The target was a heme-binding protein from Alphaproteobacteria.

Target sequence: MKSLTRQIIAPGTALEIVQTALADARGQGLEVAVAVTDPFGVLAAFGKTDGALASVGTFAQDKAYTAGLQGKSTKAFGERMASSPSLTMGLASRERFLVWGGGVSIWEGDACIGGLGVSGAQDHEDIAIAEAAIRAVGLEPR

Starting minibinder sequence: DVEEIKKSIEKALESPKMYKALNIVQLGIYSFLDDEGKAKEILKLLEDYEKRKDLSPEAYEGIRSMKSVVEEKLAQ

All structures and outcomes reported here came from a structure prediction model rather than from measurement, and real binding may differ.

## Candidate 1

The replacement N23Q, in the binder's second helix, made the design more likely to bind, by the model. Asparagine had hydrogen-bonded to the target backbone at F97 and V99 and rested against L98. Glutamine gave up the F97 bond but kept the one to V99, and lay along L98, V99 and W100, a broader fit that its extra methylene probably allowed. Binder K20 shifted a backbone bond from target A92 to F97. Q23 was carried forward.

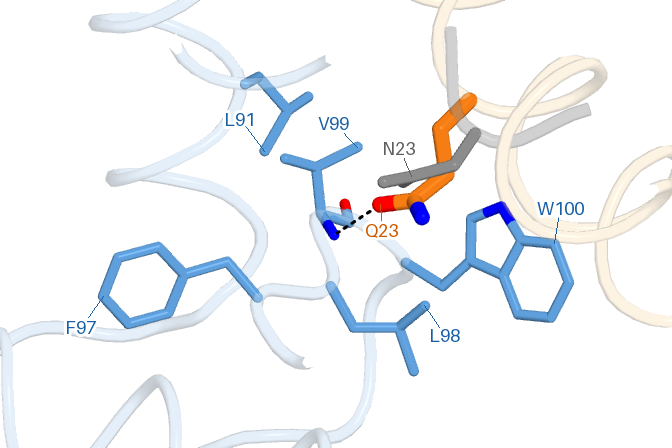
N23Q beside target F97, L98, V99 and W100, with the old side chain in gray, the new one in orange and target residues in blue. Here and below, any dashes link polar atoms that lie close in one sampled model; some don't hold up in repeat predictions, and the text doesn't count them.

## Candidate 2

Y19A, S68G and K73R together raised the predicted likelihood of binding. Alanine kept the tyrosine's contact with target W100 but lost those with F59 and E95, and glycine only grazed target K75 and D123. In exchange, R73 formed a salt bridge with target E79, while binder S65 and K67 gained hydrogen bonds to the target's G101 backbone and Q122, respectively. No single replacement could be credited, and all three were retained.

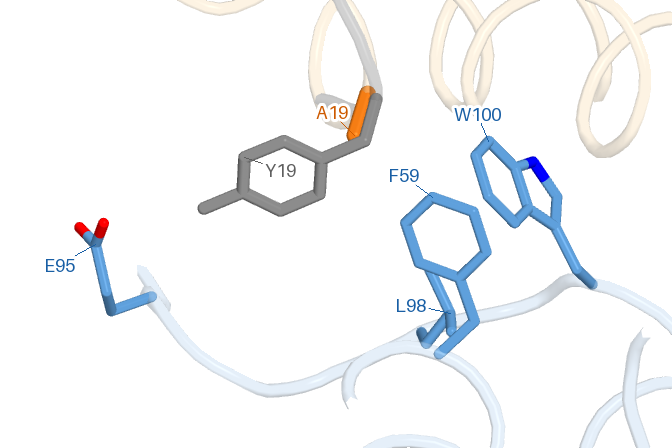
Y19A near target F59, E95, L98 and W100.

## Candidate 3

With L22Y, E61Q and G62D, the model found binding much less likely than for the best design so far. It could not place the binder reliably, so the new contacts were unknown. Binder E61 had formed a salt bridge with target K63, which neutral glutamine cannot reproduce, although crowding near target W100 by the other replacements was also plausible.

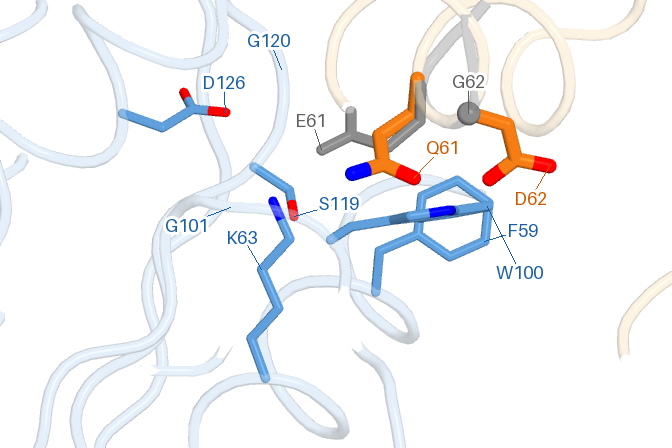
E61Q and G62D laid onto the earlier design's pose, near target K63, W100 and S119.

## Candidate 4

Combining E50D, E58K and G68N left the design far less likely to bind in the model. The shorter D50 lost the hydrogen bond to target Q122, while K58 still lay against target F59 despite its reversed charge. N68 pressed on target D123, and the bonds from binder S65 and K67 disappeared, perhaps because a side chain at position 68 held the fourth helix away.

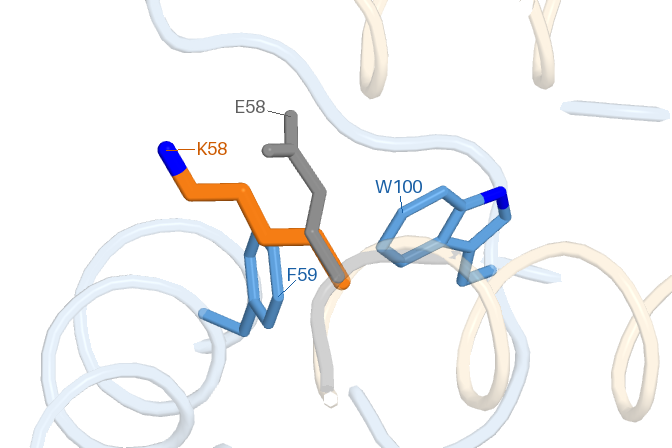
E58K beside target F59 and W100.

## Candidate 5

R64V alone made binding less likely, according to the model. Valine preserved the arginine's contact with target Q122 and added D123, and binder Y60 gained a hydrogen bond to Q122. Binder E61, however, lost its bond to target S119. A short, branched hydrophobic residue may have suited this polar loop less well than a flexible arginine.

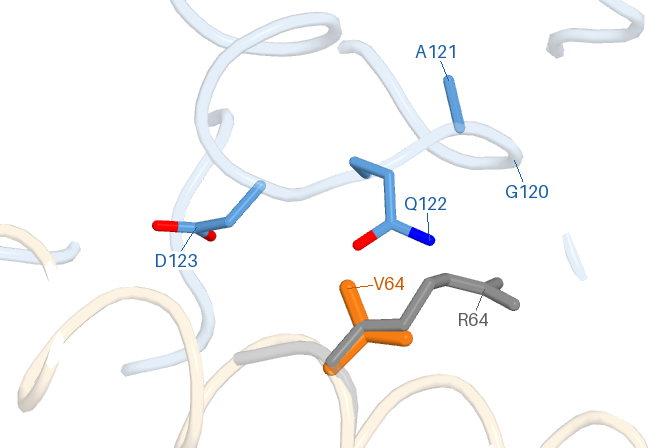
R64V beside target G120, A121, Q122 and D123.

## Candidate 6

The candidate carrying I24W, E61Y and S65Y was predicted to be much less likely to bind, and no dependable arrangement of the complex emerged. Previously, binder I24 had touched target A92, and binder E61 and S65 had both lain against target W100 while making polar contacts nearby. Three large aromatic rings may have overfilled these sites, besides removing the charge that paired with target K63.

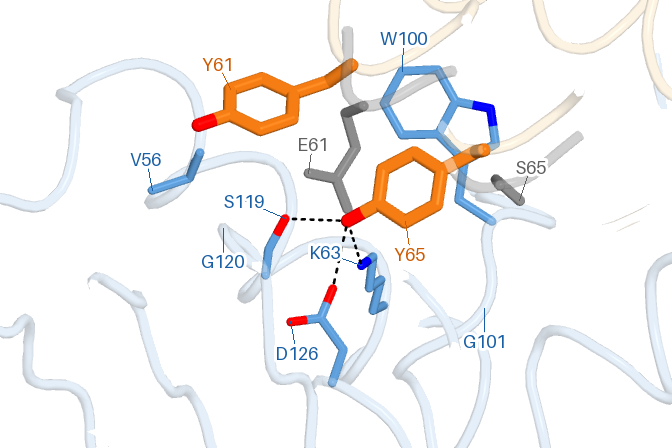
E61Y and S65Y near target K63, W100, G101 and S119.

## Candidate 7

The modelled likelihood of binding fell with L22F, E58F and R73K. Neither phenylalanine found a new partner: F22 still only brushed target W100, and F58 stayed on target F59. K73 did not maintain the salt bridge to target E79, and binder E61 lost its bond to target S119. The added hydrophobic bulk apparently did not offset these polar losses.

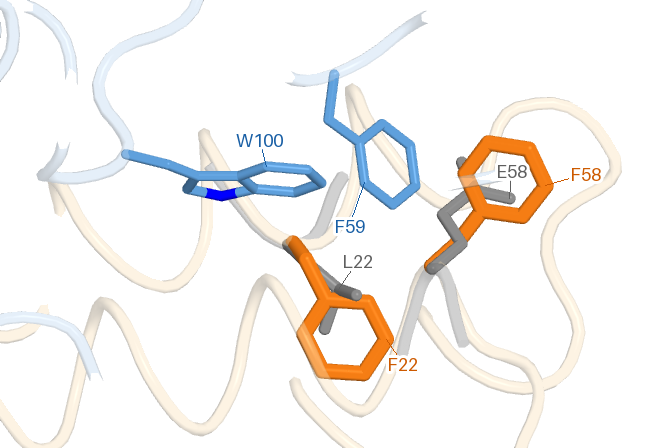
E58F and L22F beside target F59 and W100.

## Candidate 8

A19Y, K20Y and P57V gave a design that the model considered far less likely to bind. Binder K20 had donated hydrogen bonds to the target backbone at L91, R94 and F97, whereas Y20 merely leaned on target E95. Y19 reached target F59, L98 and D62, and V57 remained on target L53. Losing the lysine was a plausible cause, since its ammonium group can engage several carbonyls at once.

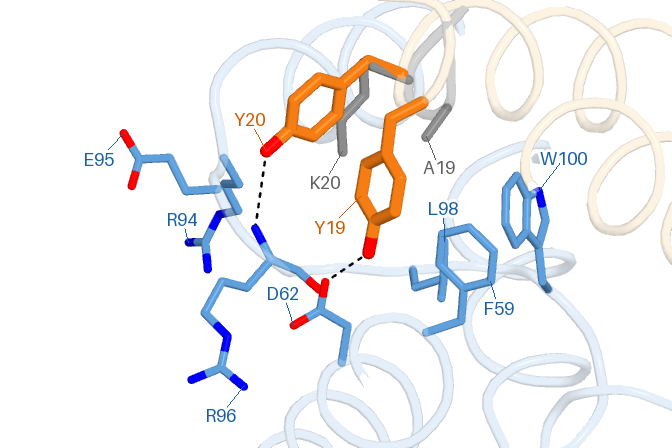
K20Y and A19Y near target F59, D62, R94, E95 and L98.

## Candidate 9

After K20E, L22Y and E61P, predicted binding was much less likely, and the binder's position was too uncertain to assign contacts. Glutamate at position 20 could not donate the lysine's bonds to target carbonyls. Proline at position 61 removed the partner of target K63 and may have distorted the fourth helix. Neither effect could be separated from that of L22Y.

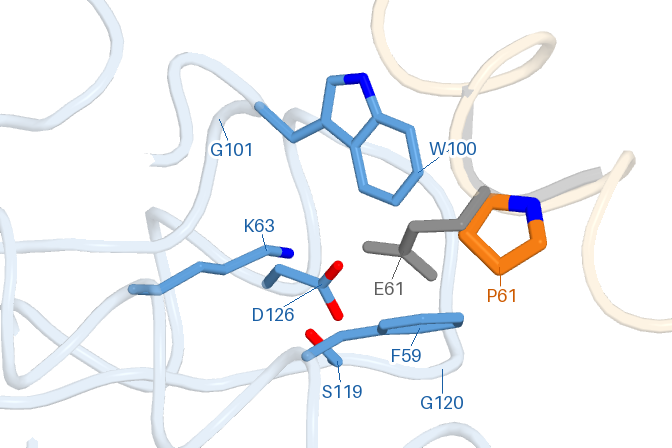
E61P laid onto the earlier design's pose, near target F59, K63, W100 and S119.

## Candidate 10

A19Y, E41K and G68S, which restored two starting residues, made the design less likely to bind than the best design so far, by the model. Y19 recovered its contacts with target F59 and E95, S68 again bonded to target K75, and position 41 made no lasting contact. As in candidate 4, the hydrogen bonds from binder S65 and K67 vanished. This suggested that glycine at position 68 let its neighbours engage, although no candidate isolated it.

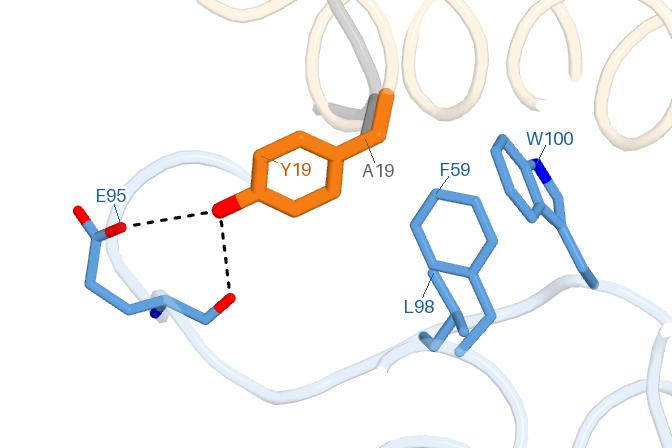
A19Y beside target F59, E95, L98 and W100.

## Candidate 11

The model judged a design with K20A, Q23R and E58Y far less likely to bind, and could not settle on a placement for it. Binder K20 and Q23 had tied the second helix to the target backbone between L91 and V99. Alanine has no side-chain donor, and arginine may have been too long for the glutamine's site. The effect of Y58, at a position that had faced target F59, remained unclear.

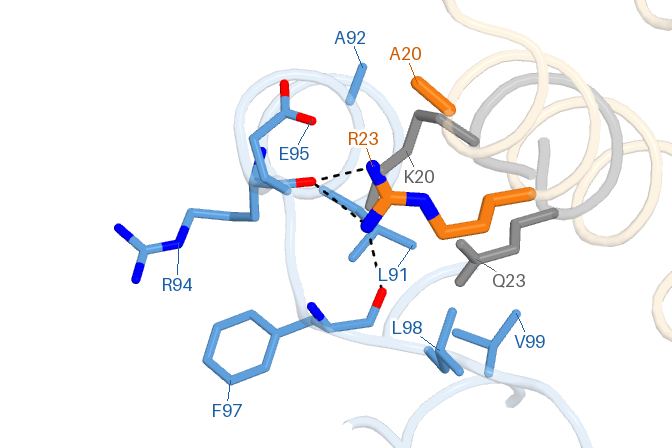
Q23R and K20A near target L91, R94, F97, L98 and V99.

## Candidate 12

The single replacement G62E sharply lowered the predicted likelihood of binding. Glycine had scarcely touched target W100, whereas glutamate lay against it and formed a hydrogen bond. Yet binder A19 lost its contact with that tryptophan, and binder E61 its bond to target S119. The absence of a side chain had probably left room for the indole ring.

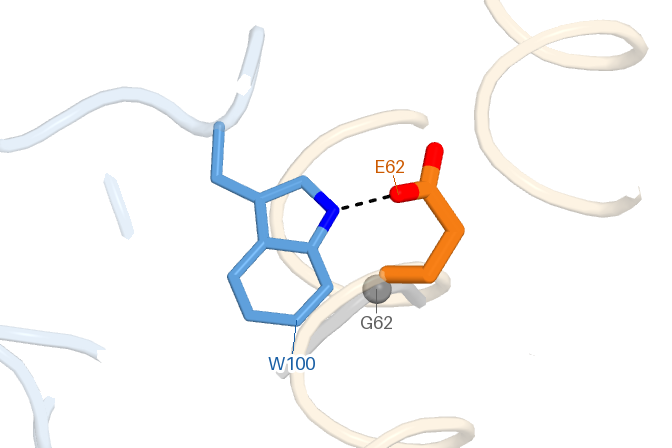
G62E beside target W100.

## Candidate 13

With I24M, S56P and P57A, the design became more likely to bind, by the model. Methionine kept the isoleucine's contact with target A92 and extended to T88, and binder E61 settled against target S119. P56 made no persistent contact, while A57 lost the proline's contact with target L53 and only skimmed S55. Either the methionine's reach or the relocated proline could have helped. This candidate became the best design so far.

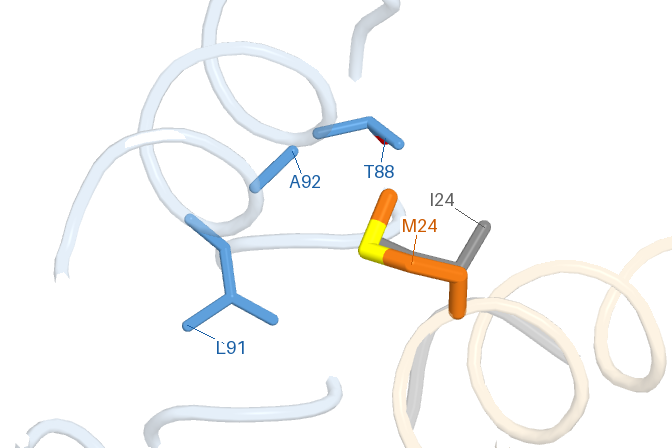
I24M beside target T88, L91 and A92.

## Candidate 14

Q26M, E58V and K67L made binding much less likely in the prediction. M26 lay against target V99 and W100 but lacked the glutamine's bond to the V99 backbone. L67 lost the lysine's bond to target Q122, and V58 stayed on target F59. Nonpolar contact seemed a poor substitute for these hydrogen bonds, though binder A19, M24 and E61 also lost some packing.

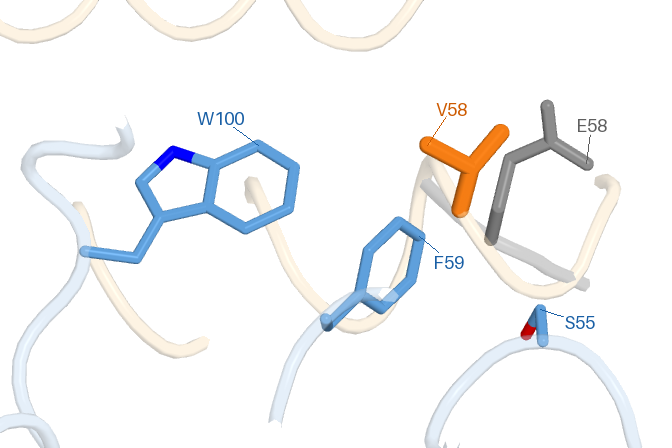
E58V near target S55, F59 and W100.

## Candidate 15

A design bearing L22Q, E58R and E61M was computed to be far less likely to bind, and its docking was unreliable. Methionine could not reproduce the salt bridge from binder E61 to target K63 or the hydrogen bonds to target S119 and G120. Every candidate that replaced E61 had lost a well-defined pose, which implicated the glutamate, although each also carried other replacements.

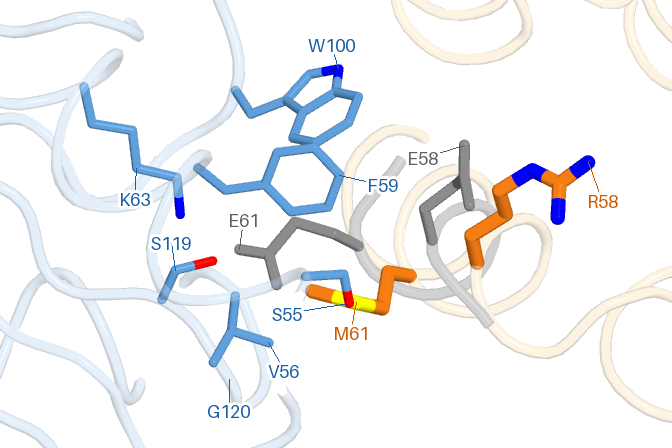
E61M and E58R near target F59, K63, W100, S119 and G120.

## Candidate 16

On its own, L27K left the design much less likely to bind, according to the model. Leucine had nestled among target M81, A82, T88 and L91, whereas lysine touched only A82 and T88. Binder Q26 and S65 also lost their bonds to the target backbone. This largely nonpolar patch probably could not accommodate a charged group.

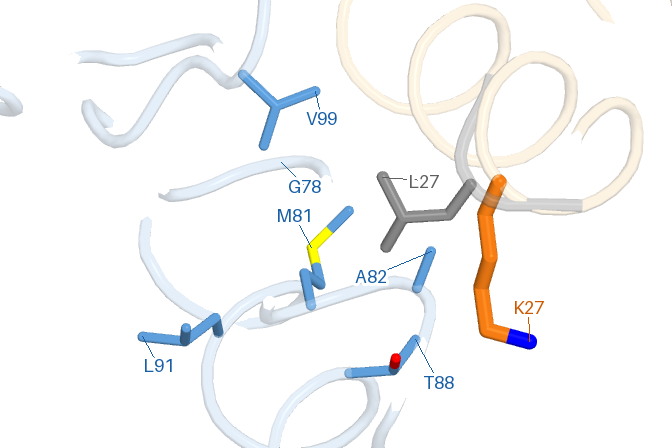
L27K among target M81, A82, T88 and L91.

## Candidate 17

Q23F produced a large drop in the modelled likelihood of binding. Phenylalanine kept the contacts with target L98, V99 and W100 and added L91, but could not hydrogen-bond to the V99 backbone. Binder K20 also moved a backbone bond from target L91 to A92. Since asparagine and glutamine had both bonded to V99, the site appeared to favor an amide over additional bulk.

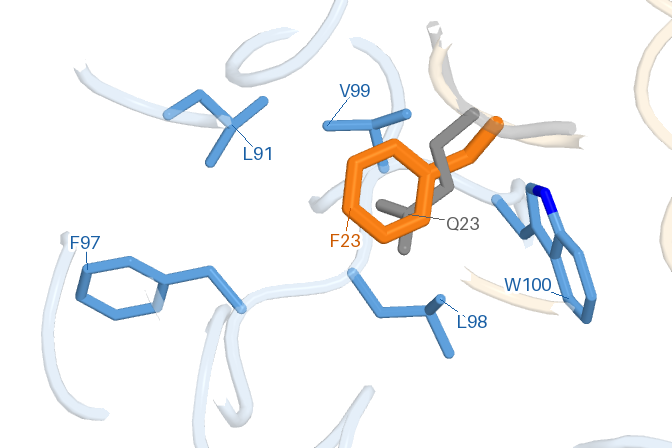
Q23F beside target L91, L98, V99 and W100.

## The resulting design and the target's preferences

Candidate 13 was the best design overall, carrying Y19A, N23Q, I24M, S56P, P57A, S68G and K73R. The model placed it confidently and found it far more likely to bind than the starting design.

Final minibinder sequence: DVEEIKKSIEKALESPKMAKALQMVQLGIYSFLDDEGKAKEILKLLEDYEKRKDLPAEAYEGIRSMKGVVEERLAQ

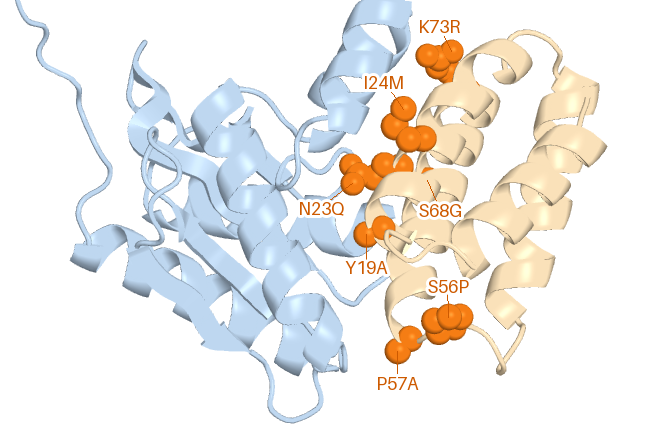
The final complex, with the target in pale blue, the binder in pale orange and side chains that differ from the start as orange spheres.

On the binder's second helix, the predictions favored side chains that hydrogen-bond to the target backbone between L91 and V99: lysine at position 20 and glutamine at 23 and 26. Beside them, leucine at 27 and methionine at 24 covered the patch formed by target M81, A82, T88, L91 and A92. The evidence was most direct for Q23 and L27, whose positions were tested singly.

On the fourth helix, the predictions favored glutamate at 61, facing target K63 and S119, and polar residues at 64, 65 and 67 (arginine, serine and lysine) for the target's G101 and G120 to Q122 loops. Binder E50, on the third helix, also bonded to target Q122, and binder E72 paired with target K75. Glycine was preferred at binder position 62, next to target W100, and less certainly, small residues at 19 and 68.

The changes to avoid, by the model, were a charge at binder position 27, an aromatic ring at 23, a large side chain at 62 and a short hydrophobic one at 64, and probably any loss of K20 or E61. The predictions favored keeping the bonds to the target backbone and leaving room for target W100 over adding bulk for the sake of more contact.